Fitting a nanobody to the helices and tail of a DUF2551 protein

How does a binder cover a surface where greasy helical side chains lie among lysines, beside a proline-containing tail? It has to shield hydrocarbon from water without leaving charges or backbone groups buried and unpaired. This site on a DUF2551 domain-containing protein poses that problem to a nanobody. All structures and binding outcomes here are computed predictions, not measurements.

Target sequence: MGSIRSKIKSRVEKFIEVDSTGYRRAILCIFIKVKKATIDELHEMLGKKYNVSRNTVASMVGYIHSKLGILRSHKESYKTPMVYTLREEYLDLLMKVVNTPPESSNDAIA

Starting nanobody: QVQLQESGGGLVQPGGSLRLSCAASGTTLAGSYMGWYRQAPGKERELVASINFVDLTNYAESVEGRFTISRDNVKNTLYLQMNSLKPEDTAMYYCRDFDTKSWGQGTQVTVSS

Here is the predicted structure of the unmutated complex.
């Protein structure tokens, strides 16, 4: 049986492997920074840099929650929005895998 | 057009401190993905520190705990505070804007004993 951390690392690496828009890395970076957020809060923070729809954000967070296993979800009550929280045991893993500049080693070809 | 201009380099003794600045024009540093690179003679240019659009920072292992990247959005300036300097930190230091793919001209840091 492989370790749970090894499986999660692989899932995160695959999730960001073809992140041509940068949205996947950016959402994970936001979670590293703020630890917890609602879809609306994530959409607002992502919108500071990206032109992305709320539906796209909701779909990506749903995938991260259901397939990567790095978030937990909670409602304070029936009428409040779902809050997604980064599982603390994976913070260091995410920092190593996700928090690097995009294409940082490639210089522009003159 | 985007221009990045580094300053603050110089000659310093081991254990000393320097603060590098990178003044930007033609672009806004607020929300930009920025970094500092360095290149020592005979070595490849390496990433030293970066700061992303939500101010999450990342550091090379060799400088972790000694260097601090930050920015002042009012002055449109990126900083690198360098403490506990070692001879191995001797290099030309470059400012990088990852969003515009722009480089500065570099500022020399020399740590000599």
């Amino acid at each position: 049986m492989g370790s749970i951390r090894s499986k999660i690392k692989s899932r995160v690496e695959k999730f960001i492997e073809v992140d041509s828009t940068g949205y996947r890395r950016a959402i994970l970076c936001i979670f590293i920074k703020v630890k917890k957020a609602t879809i609306d809060e994530l959409h607002e923070m992502l919108g500071k840099k990206y032109n992305v729809s709320r539906n796209t954000v909701a779909s990506m967070v749903g995938y991260i929650h259901s397939k990567l296993g790095i978030l937990r979800s909670h409602k304070e009550s029936y009428k409040t929005p779902m809050v997604y929280t980064l599982r603390e045991e994976y913070l260091d893993l995410l920092m190593k895998v996700v928090n690097t500049p995009p294409e940082s080693s490639n210089d522009a070809i003159a | 057009q985007v221009q990045l201009q580094e300053s603050g380099g110089g000659l310093v003794q081991p254990g000393g401190s320097l603060r590098l600045s990178c003044a930007a024009s033609g672009t806004t540093l607020a929300g930009s993905y920025m970094g500092w690179y360095r290149q020592a003679p005979g070595k490849e240019r390496e990433l030293v520190a970066s700061i992303n659009f939500v101010d999450l920072t990342n550091y090379a292992e060799s400088v972790e705990g000694r260097f601090t990247i930050s920015r002042d959005n009012v002055k449109n300036t990126l900083y690198l505070q360098m403490n506990s300097l070692k001879p191995e930190d001797t290099a030309m230091y470059y400012c990088r804007d990852f969003d515009t793919k722009s480089w500065g001209q570099g500022t020399q840091v020399t740590v000599s004993s």

Numbering runs sequentially along each chain, not by an antibody scheme. Mutated residues always belong to the nanobody, and the partners they touch to the target. Each variant is built on and compared with the current lead, initially the starting design.

In CDR2, Val54 rests against target Lys33, the Asp55 backbone hydrogen-bonds to that lysine, and Leu56 contacts Cys29, Ile32, Met95 and Asn99. What does p.Val54Thr/p.Asp55Asn/p.Leu56Ile do?

The variant scores far below the lead and has no reliable pose. Although each swap looks conservative, together they alter polarity, charge and branching, perhaps more than this loop can absorb.

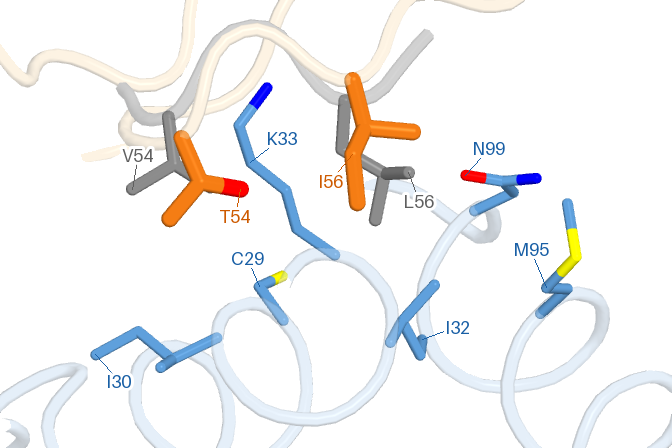
Mutations p.Leu56Ile/p.Val54Thr, with old side chains gray, new ones orange, and target residues including Cys29, Ile32 and Lys33 blue. Dashes in these pictures mark polar contacts in a single prediction; some don't hold up in repeat predictions, and the text doesn't count them.

Tyr33 in CDR1 hydrogen-bonds to the target Thr100 backbone and lies against Pro101 and Pro102. Phe53 in CDR2 meets Ala26, Ile30 and Lys49, and Phe98 in CDR3 meets Pro101. How does p.Tyr33Trp/p.Phe53Trp/p.Phe98Leu fare?

It is expected to be a much weaker binder. Its placement is uncertain, so contacts cannot show which ring change is responsible.

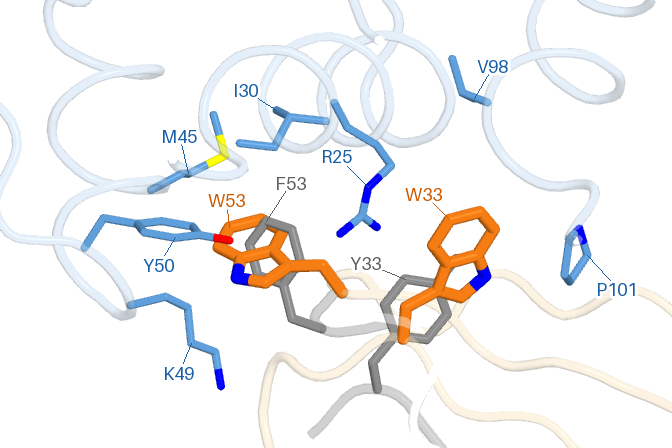
Mutations p.Phe53Trp/p.Tyr33Trp with target Arg25, Ile30, Lys49 and Pro101.

Asn58 in CDR2 hydrogen-bonds to the target Asn99 backbone. What if it changes along with Tyr33 on the tail and Leu56 on the helices, in p.Tyr33Phe/p.Leu56Tyr/p.Asn58Val?

This scores far below the lead, without a settled pose. Removing two groups able to bond to target backbone may hurt, as may the added bulk at 56.

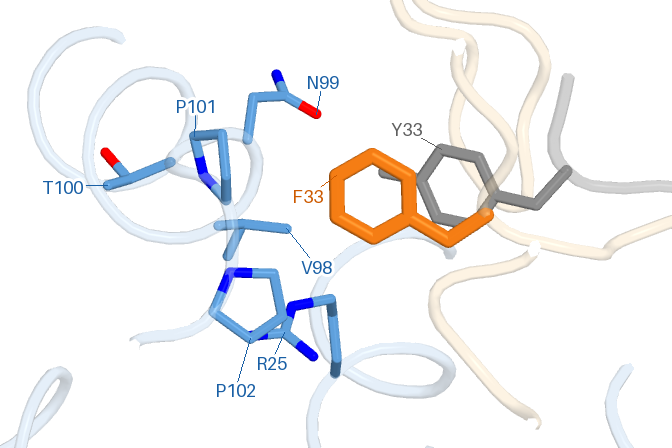
Mutation p.Tyr33Phe beside target Thr100, Pro101 and Pro102.

Asp99 in CDR3 forms a salt bridge with target Lys49, which Phe53 also touches. What follows from p.Phe53Tyr/p.Asp99Ala?

A much weaker binder is expected, and no dependable complex emerges. Alanine cannot pair with the lysine, and the new hydroxyl may be costly to bury.

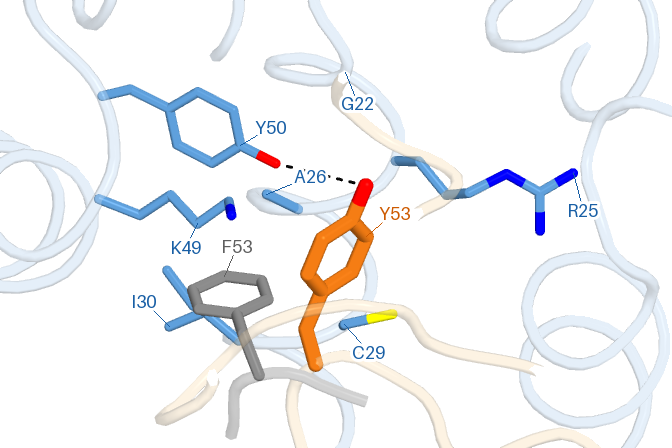
Mutation p.Phe53Tyr among target Ala26, Ile30, Lys49 and Tyr50.

With Tyr33 on target Thr100 and the prolines, and the Asp55 backbone bonded to Lys33, where does p.Tyr33Trp/p.Asp55Glu land?

It scores above the starting design and becomes the current lead. Trp33 gives up the hydrogen bond but spreads across target Arg25 and Asn99 through Pro102. Glu55 only grazes Lys33, while nanobody Arg45 gains contact with Ile109. The broader ring plausibly repays the lost bonds, though neither mutation is tested alone.

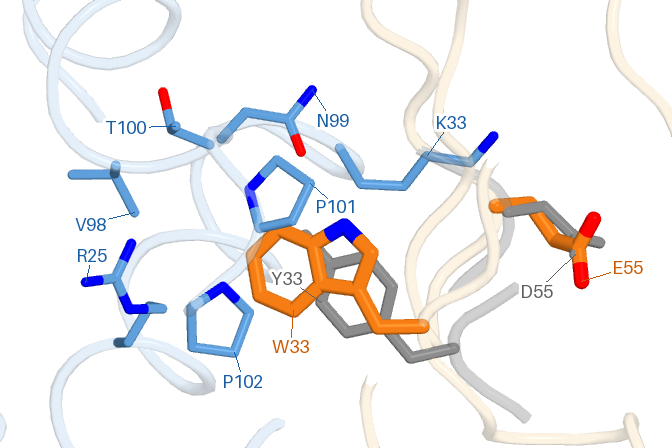
Mutations p.Tyr33Trp/p.Asp55Glu with target Arg25, Lys33, Pro101 and Pro102.

Trp33 now spans target Arg25 and the tail, while in CDR2 Asn52 hydrogen-bonds to Asn99 and Val54 touches Cys29. What comes of p.Trp33Tyr/p.Asn52Gln/p.Val54Ala?

The variant is expected to be a much stronger binder, and all three mutations carry forward. Gln52 keeps the Asn99 bond, adds one to the Val98 backbone and rests on Cys29. Ala54 meets Lys33, and Tyr33 retains Arg25 and Pro102. Nanobody Ser32 gains a bond to Lys49 and Phe53 reaches Cys29 and Met45, although some contacts elsewhere lapse. Glutamine's extra methylene probably helps it bridge two helices, and the smaller alanine may let the loop settle.

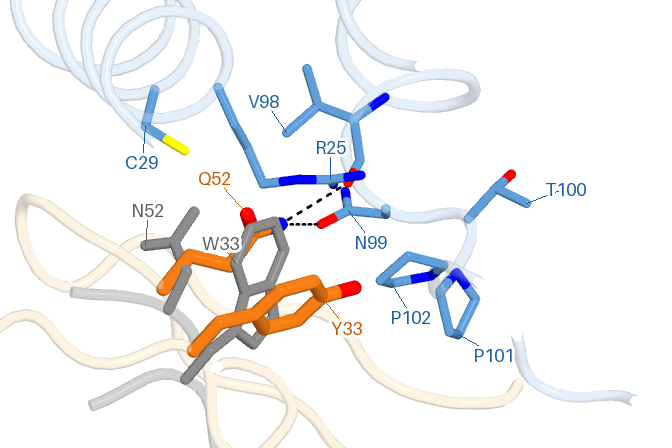
Mutations p.Trp33Tyr/p.Asn52Gln with target Arg25, Cys29, Val98 and Asn99.

In CDR1, Gly31 just brushes target Lys49, and Tyr33 contacts Arg25 and Pro102. How does p.Gly31Gln/p.Tyr33Ile compare?

It scores far below the current lead and cannot be placed reliably. Isoleucine may be a poor substitute for a flat ring against arginine and proline, though losing glycine could also matter.

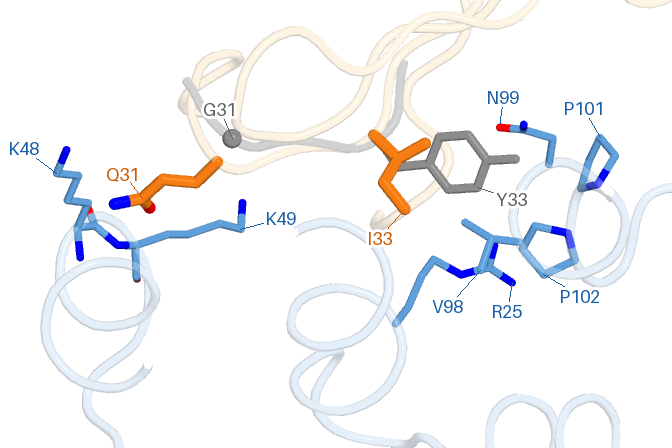
Mutations p.Tyr33Ile/p.Gly31Gln overlaid on the earlier pose, with target Arg25, Lys49 and Pro102.

Phe53 nestles among target Ala26, Cys29, Ile30, Met45, Leu46, Lys49 and Tyr50, while Gly31 skims Lys49. What is the effect of p.Gly31Pro/p.Phe53Ile?

This is expected to be a much weaker binder. Pro31 finds no lasting partner, and Ile53 touches only Ala26, Ile30 and Leu46. Nanobody Ala54 gains Ile30 as Leu56 loses Lys33. Proline may constrain CDR1 unfavorably, or the reduced packing at 53 may go uncompensated in this combination.

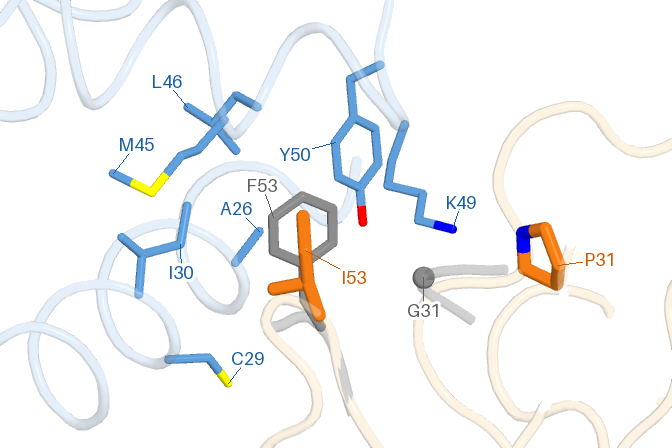
Mutations p.Phe53Ile/p.Gly31Pro with target Ala26, Ile30, Leu46 and Lys49.

Arg96 in CDR3 forms a salt bridge with target Asp107. With Gly31 still near Lys49 and Tyr33 on Arg25 and Pro102, what does p.Gly31Gln/p.Tyr33Val/p.Arg96Thr bring?

It scores below the lead, and the nanobody shifts. The Gln31 backbone bonds to Lys49, which Val33 hardly reaches, and Thr96 lies on Pro102. New framework contacts with the target apparently fail to repay the loss of the ring, the salt bridge and the bond from nanobody Ser32 to Lys49.

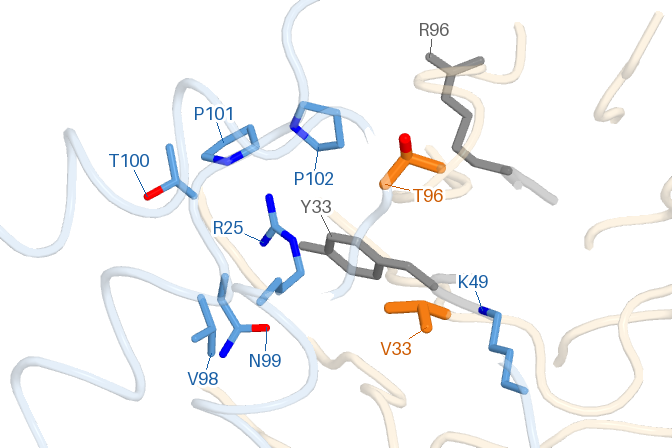
Mutations p.Tyr33Val/p.Arg96Thr with target Arg25, Lys49 and Pro102.

Leu56 covers target Cys29, Ile32 and Lys33, and Lys101 in CDR3 pairs with Glu103. What happens with p.Leu56Gly/p.Lys101Gly?

The prediction is a much weaker binder with no clear pose. Glycine supplies neither hydrophobic packing nor charge, and may also loosen both loops.

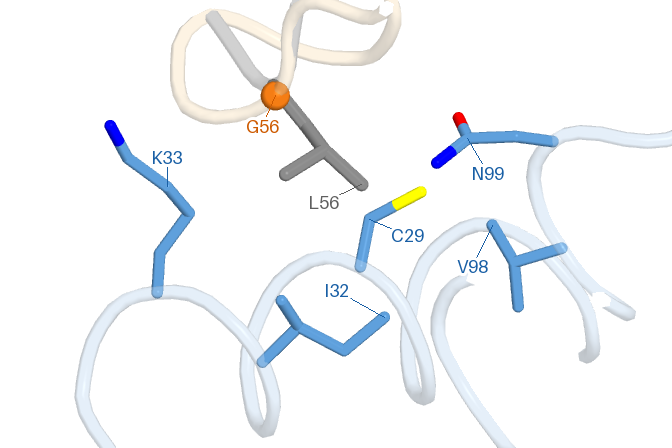
Mutation p.Leu56Gly overlaid on the earlier pose, with target Cys29, Ile32 and Lys33.

Ala54 and Leu56 both touch target Lys33, and the leucine also meets Cys29 and Ile32. How does the site respond to p.Ala54Asp/p.Leu56Lys?

The variant scores far below the lead, its position unresolved. Aspartate could in principle pair with Lys33, but stripping water from two new charges over a largely nonpolar patch probably costs more.

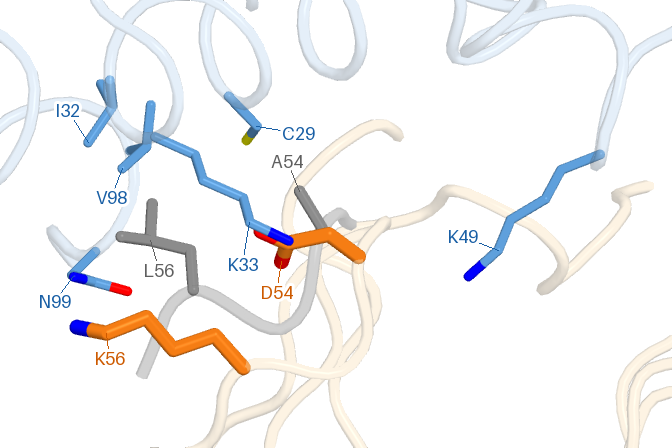
Mutations p.Leu56Lys/p.Ala54Asp near target Cys29, Ile32 and Lys33.

Tyr33 lies on target Arg25 and Pro102, Phe53 in the hollow around Ile30 and Leu46, and Phe98 on both prolines. What about p.Tyr33Phe/p.Phe53Leu/p.Phe98Asp?

A much weaker binder is expected, with no trustworthy pose. Putting a carboxylate where a ring covered the prolines is a likely cost, but the other mutations may contribute.

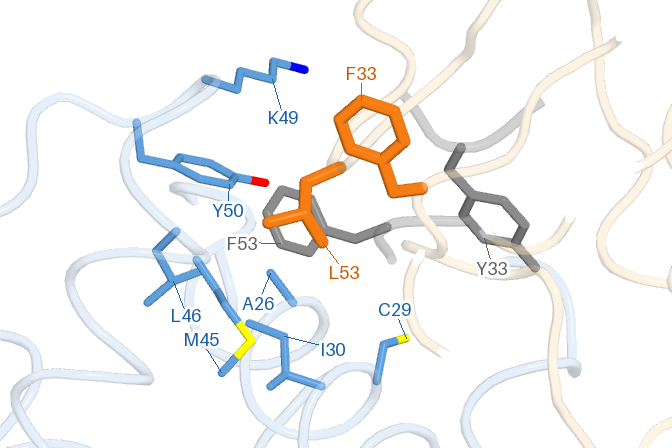
Mutations p.Phe53Leu/p.Tyr33Phe with target Ala26, Ile30, Met45 and Leu46.

Ser32 hydrogen-bonds to target Lys49, Tyr33 meets Arg25 and Pro102, and Leu56 covers the Cys29 patch. Where does p.Ser32Gly/p.Tyr33Arg/p.Leu56Val stand?

It scores far below the lead and lacks a defined placement. Arginine may repel target Arg25, while glycine removes a bonding hydroxyl and valine shortens the reach at 56.

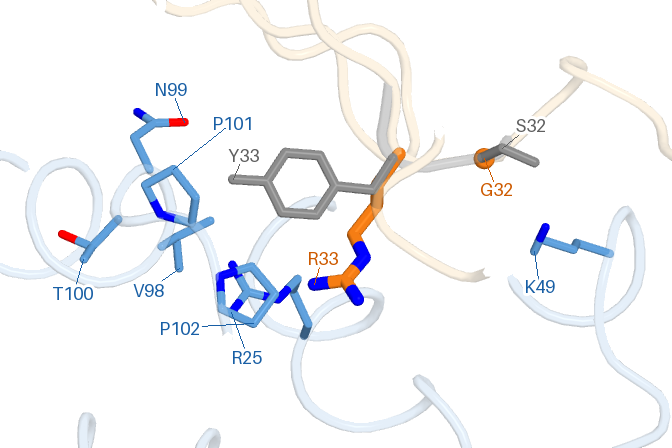
Mutations p.Tyr33Arg/p.Ser32Gly overlaid on the earlier pose, with target Arg25, Lys49 and Pro102.

Suppose Tyr33 stays while Ser32, on target Lys49, and Leu56, on Cys29, Ile32 and Lys33, change. How does p.Ser32Thr/p.Leu56Arg do?

It is expected to be a much weaker binder, again of uncertain pose. Threonine keeps a hydroxyl, so suspicion falls more on arginine, which would bring positive charge to a greasy patch beside Lys33.

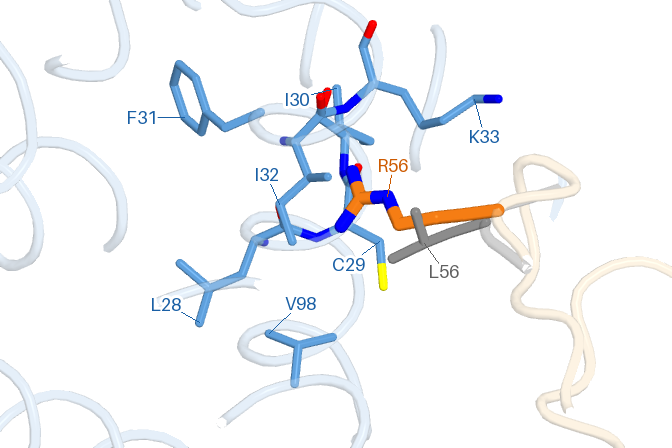
Mutation p.Leu56Arg overlaid on the earlier pose, with target Cys29, Ile32 and Lys33.

Tyr33 still contacts target Arg25 and Pro102, and Phe53 fills the hollow between the helices bearing Ile30 and Leu46. What results from p.Tyr33Trp/p.Phe53Ile?

The pair scores above the current lead and replaces it. Trp33 covers Arg25, Thr100, Pro101 and Pro102, and Ile53 meets Ala26, Ile30, Leu46 and Tyr50. Nanobody Ala54 gains Ile30, and Leu56 and Asn58 gain Met95. A smaller residue at 53 may let CDR2 reseat while the larger ring holds the tail. Each mutation appeared earlier in a losing variant, so its companions evidently matter.

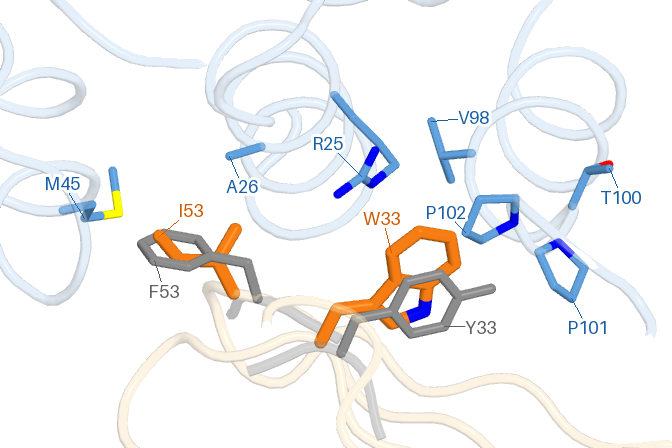
Mutations p.Phe53Ile/p.Tyr33Trp with target Arg25, Ala26, Pro101 and Pro102.

Gln52 touches target Cys29 and bonds to Asn99 and the Val98 backbone, while nanobody Asp99 pairs with Lys49. How does p.Gln52Tyr/p.Asp99Gln perform?

It scores far below the new lead, in a shifted pose. Both new side chains hydrogen-bond to target Tyr50, and Tyr52 rests on Ala26 and Cys29, but the Met95 contacts disappear. The new bonds seem a poor trade for the glutamine bridge and the ion pair.

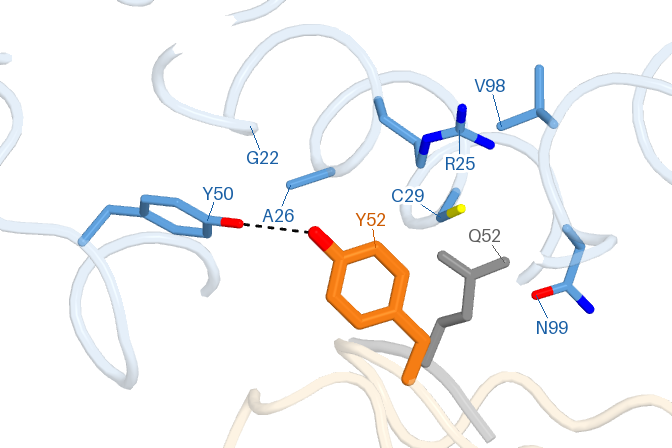
Mutation p.Gln52Tyr among target Ala26, Cys29, Tyr50 and Asn99.

Gln52 bonds to target Val98 and Asn99, Asn58 lies against Met95 and Asn99, and Arg96 now has no consistent partner. What does p.Gln52Phe/p.Asn58His/p.Arg96Tyr yield?

The variant is expected to be a much weaker binder and finds no convincing pose. Phenylalanine cannot make glutamine's hydrogen bonds, a plausible cause that is not separated from the other changes.

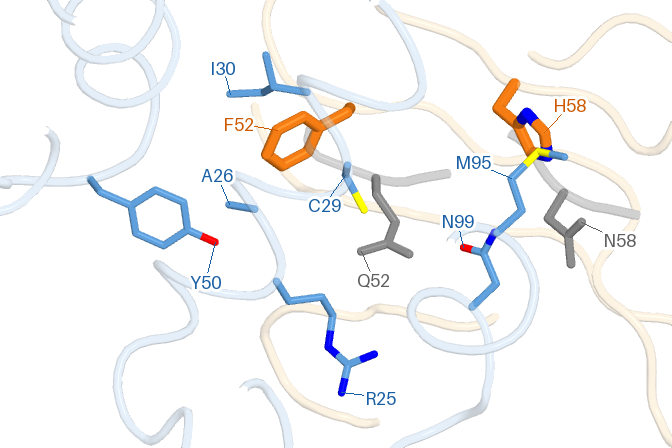
Mutations p.Gln52Phe/p.Asn58His with target Cys29, Met95 and Asn99.

Ser50 in CDR2 scarcely reaches target Asn99, while Asn58 contacts both it and Met95. What is the outcome of p.Ser50Arg/p.Asn58Gly?

This scores far below the lead. Arg50 leans on Asn99 and bonds to its backbone, but Gly58 makes little contact and nanobody Gln52 loses its own Asn99 bond. The new interaction appears to come at the expense of better ones.

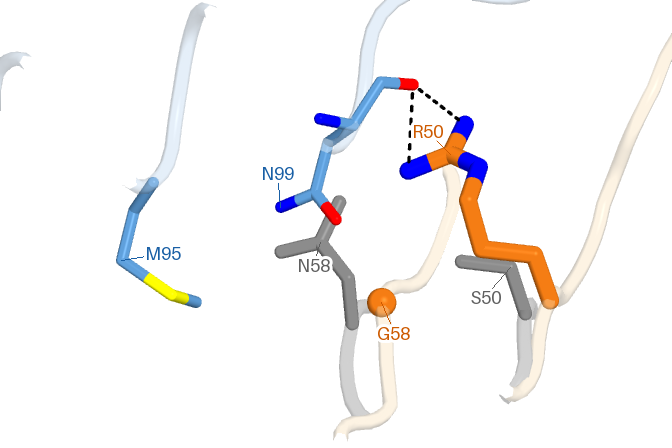
Mutations p.Asn58Gly/p.Ser50Arg beside target Met95 and Asn99.

Gln52 links target Cys29 with Val98 and Asn99, and Ala54 sits against Ile30 and Lys33. How does p.Gln52Leu/p.Ala54Thr turn out?

A much weaker binder is expected, with no secure placement. Leucine lacks the bonding amide, and branched threonine may crowd the helix.

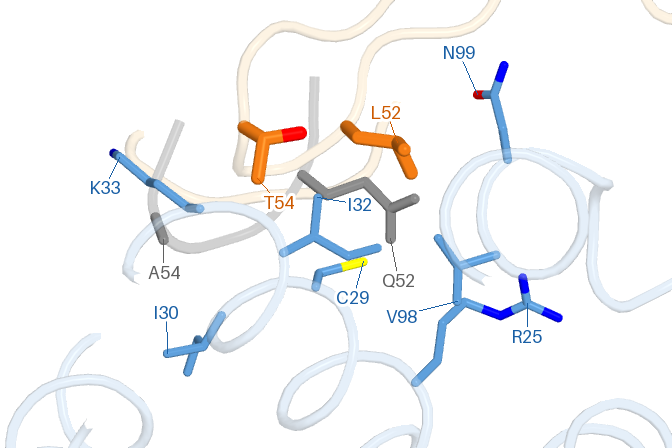
Mutations p.Gln52Leu/p.Ala54Thr with target Cys29, Ile30, Lys33 and Asn99.

The best design overall carries p.Tyr33Trp/p.Asn52Gln/p.Phe53Ile/p.Val54Ala/p.Asp55Glu. It scores far above the start, and its interface is predicted with confidence.

Final nanobody: QVQLQESGGGLVQPGGSLRLSCAASGTTLAGSWMGWYRQAPGKERELVASIQIAELTNYAESVEGRFTISRDNVKNTLYLQMNSLKPEDTAMYYCRDFDTKSWGQGTQVTVSS

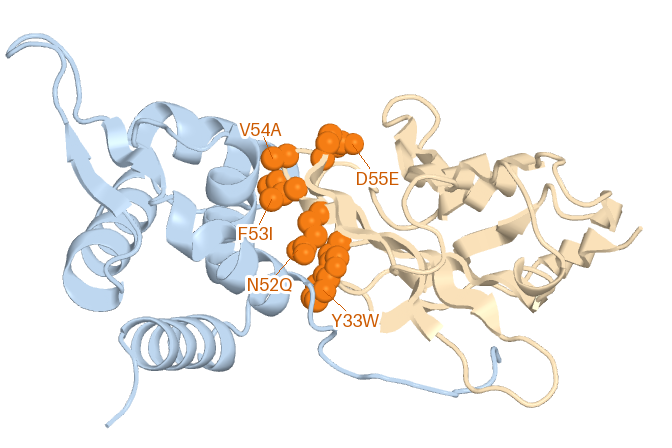
The final complex, with the target pale blue, the nanobody pale orange and side chains that differ from the start as orange spheres.

The predictions favor a binder that grips the helices with CDR2 and lays rings on the tail, although every variant combines mutations, so single-position preferences remain inferences. In CDR2 they favor glutamine at 52 to bond with target Val98 and Asn99, a hydrophobic residue at 53 (phenylalanine, or isoleucine alongside Trp33), a small one at 54, leucine at 56 on Cys29, Ile32 and Met95, and asparagine at 58. Tryptophan or tyrosine at nanobody position 33 joins Phe98 on the target prolines. Nanobody Ser32 and Asp99 give target Lys49 a hydrogen bond and a countercharge, while framework Arg45, Tyr94 and Trp103 gather around target Ile109.

The predictions disfavor variants that place charges at nanobody positions 54 or 56, remove the rings at 33 or 98, replace Gly31, or give up the polar contacts of Gln52 and Asp99. Every variant replacing Leu56 scores far lower, even when the substitute is as similar as isoleucine.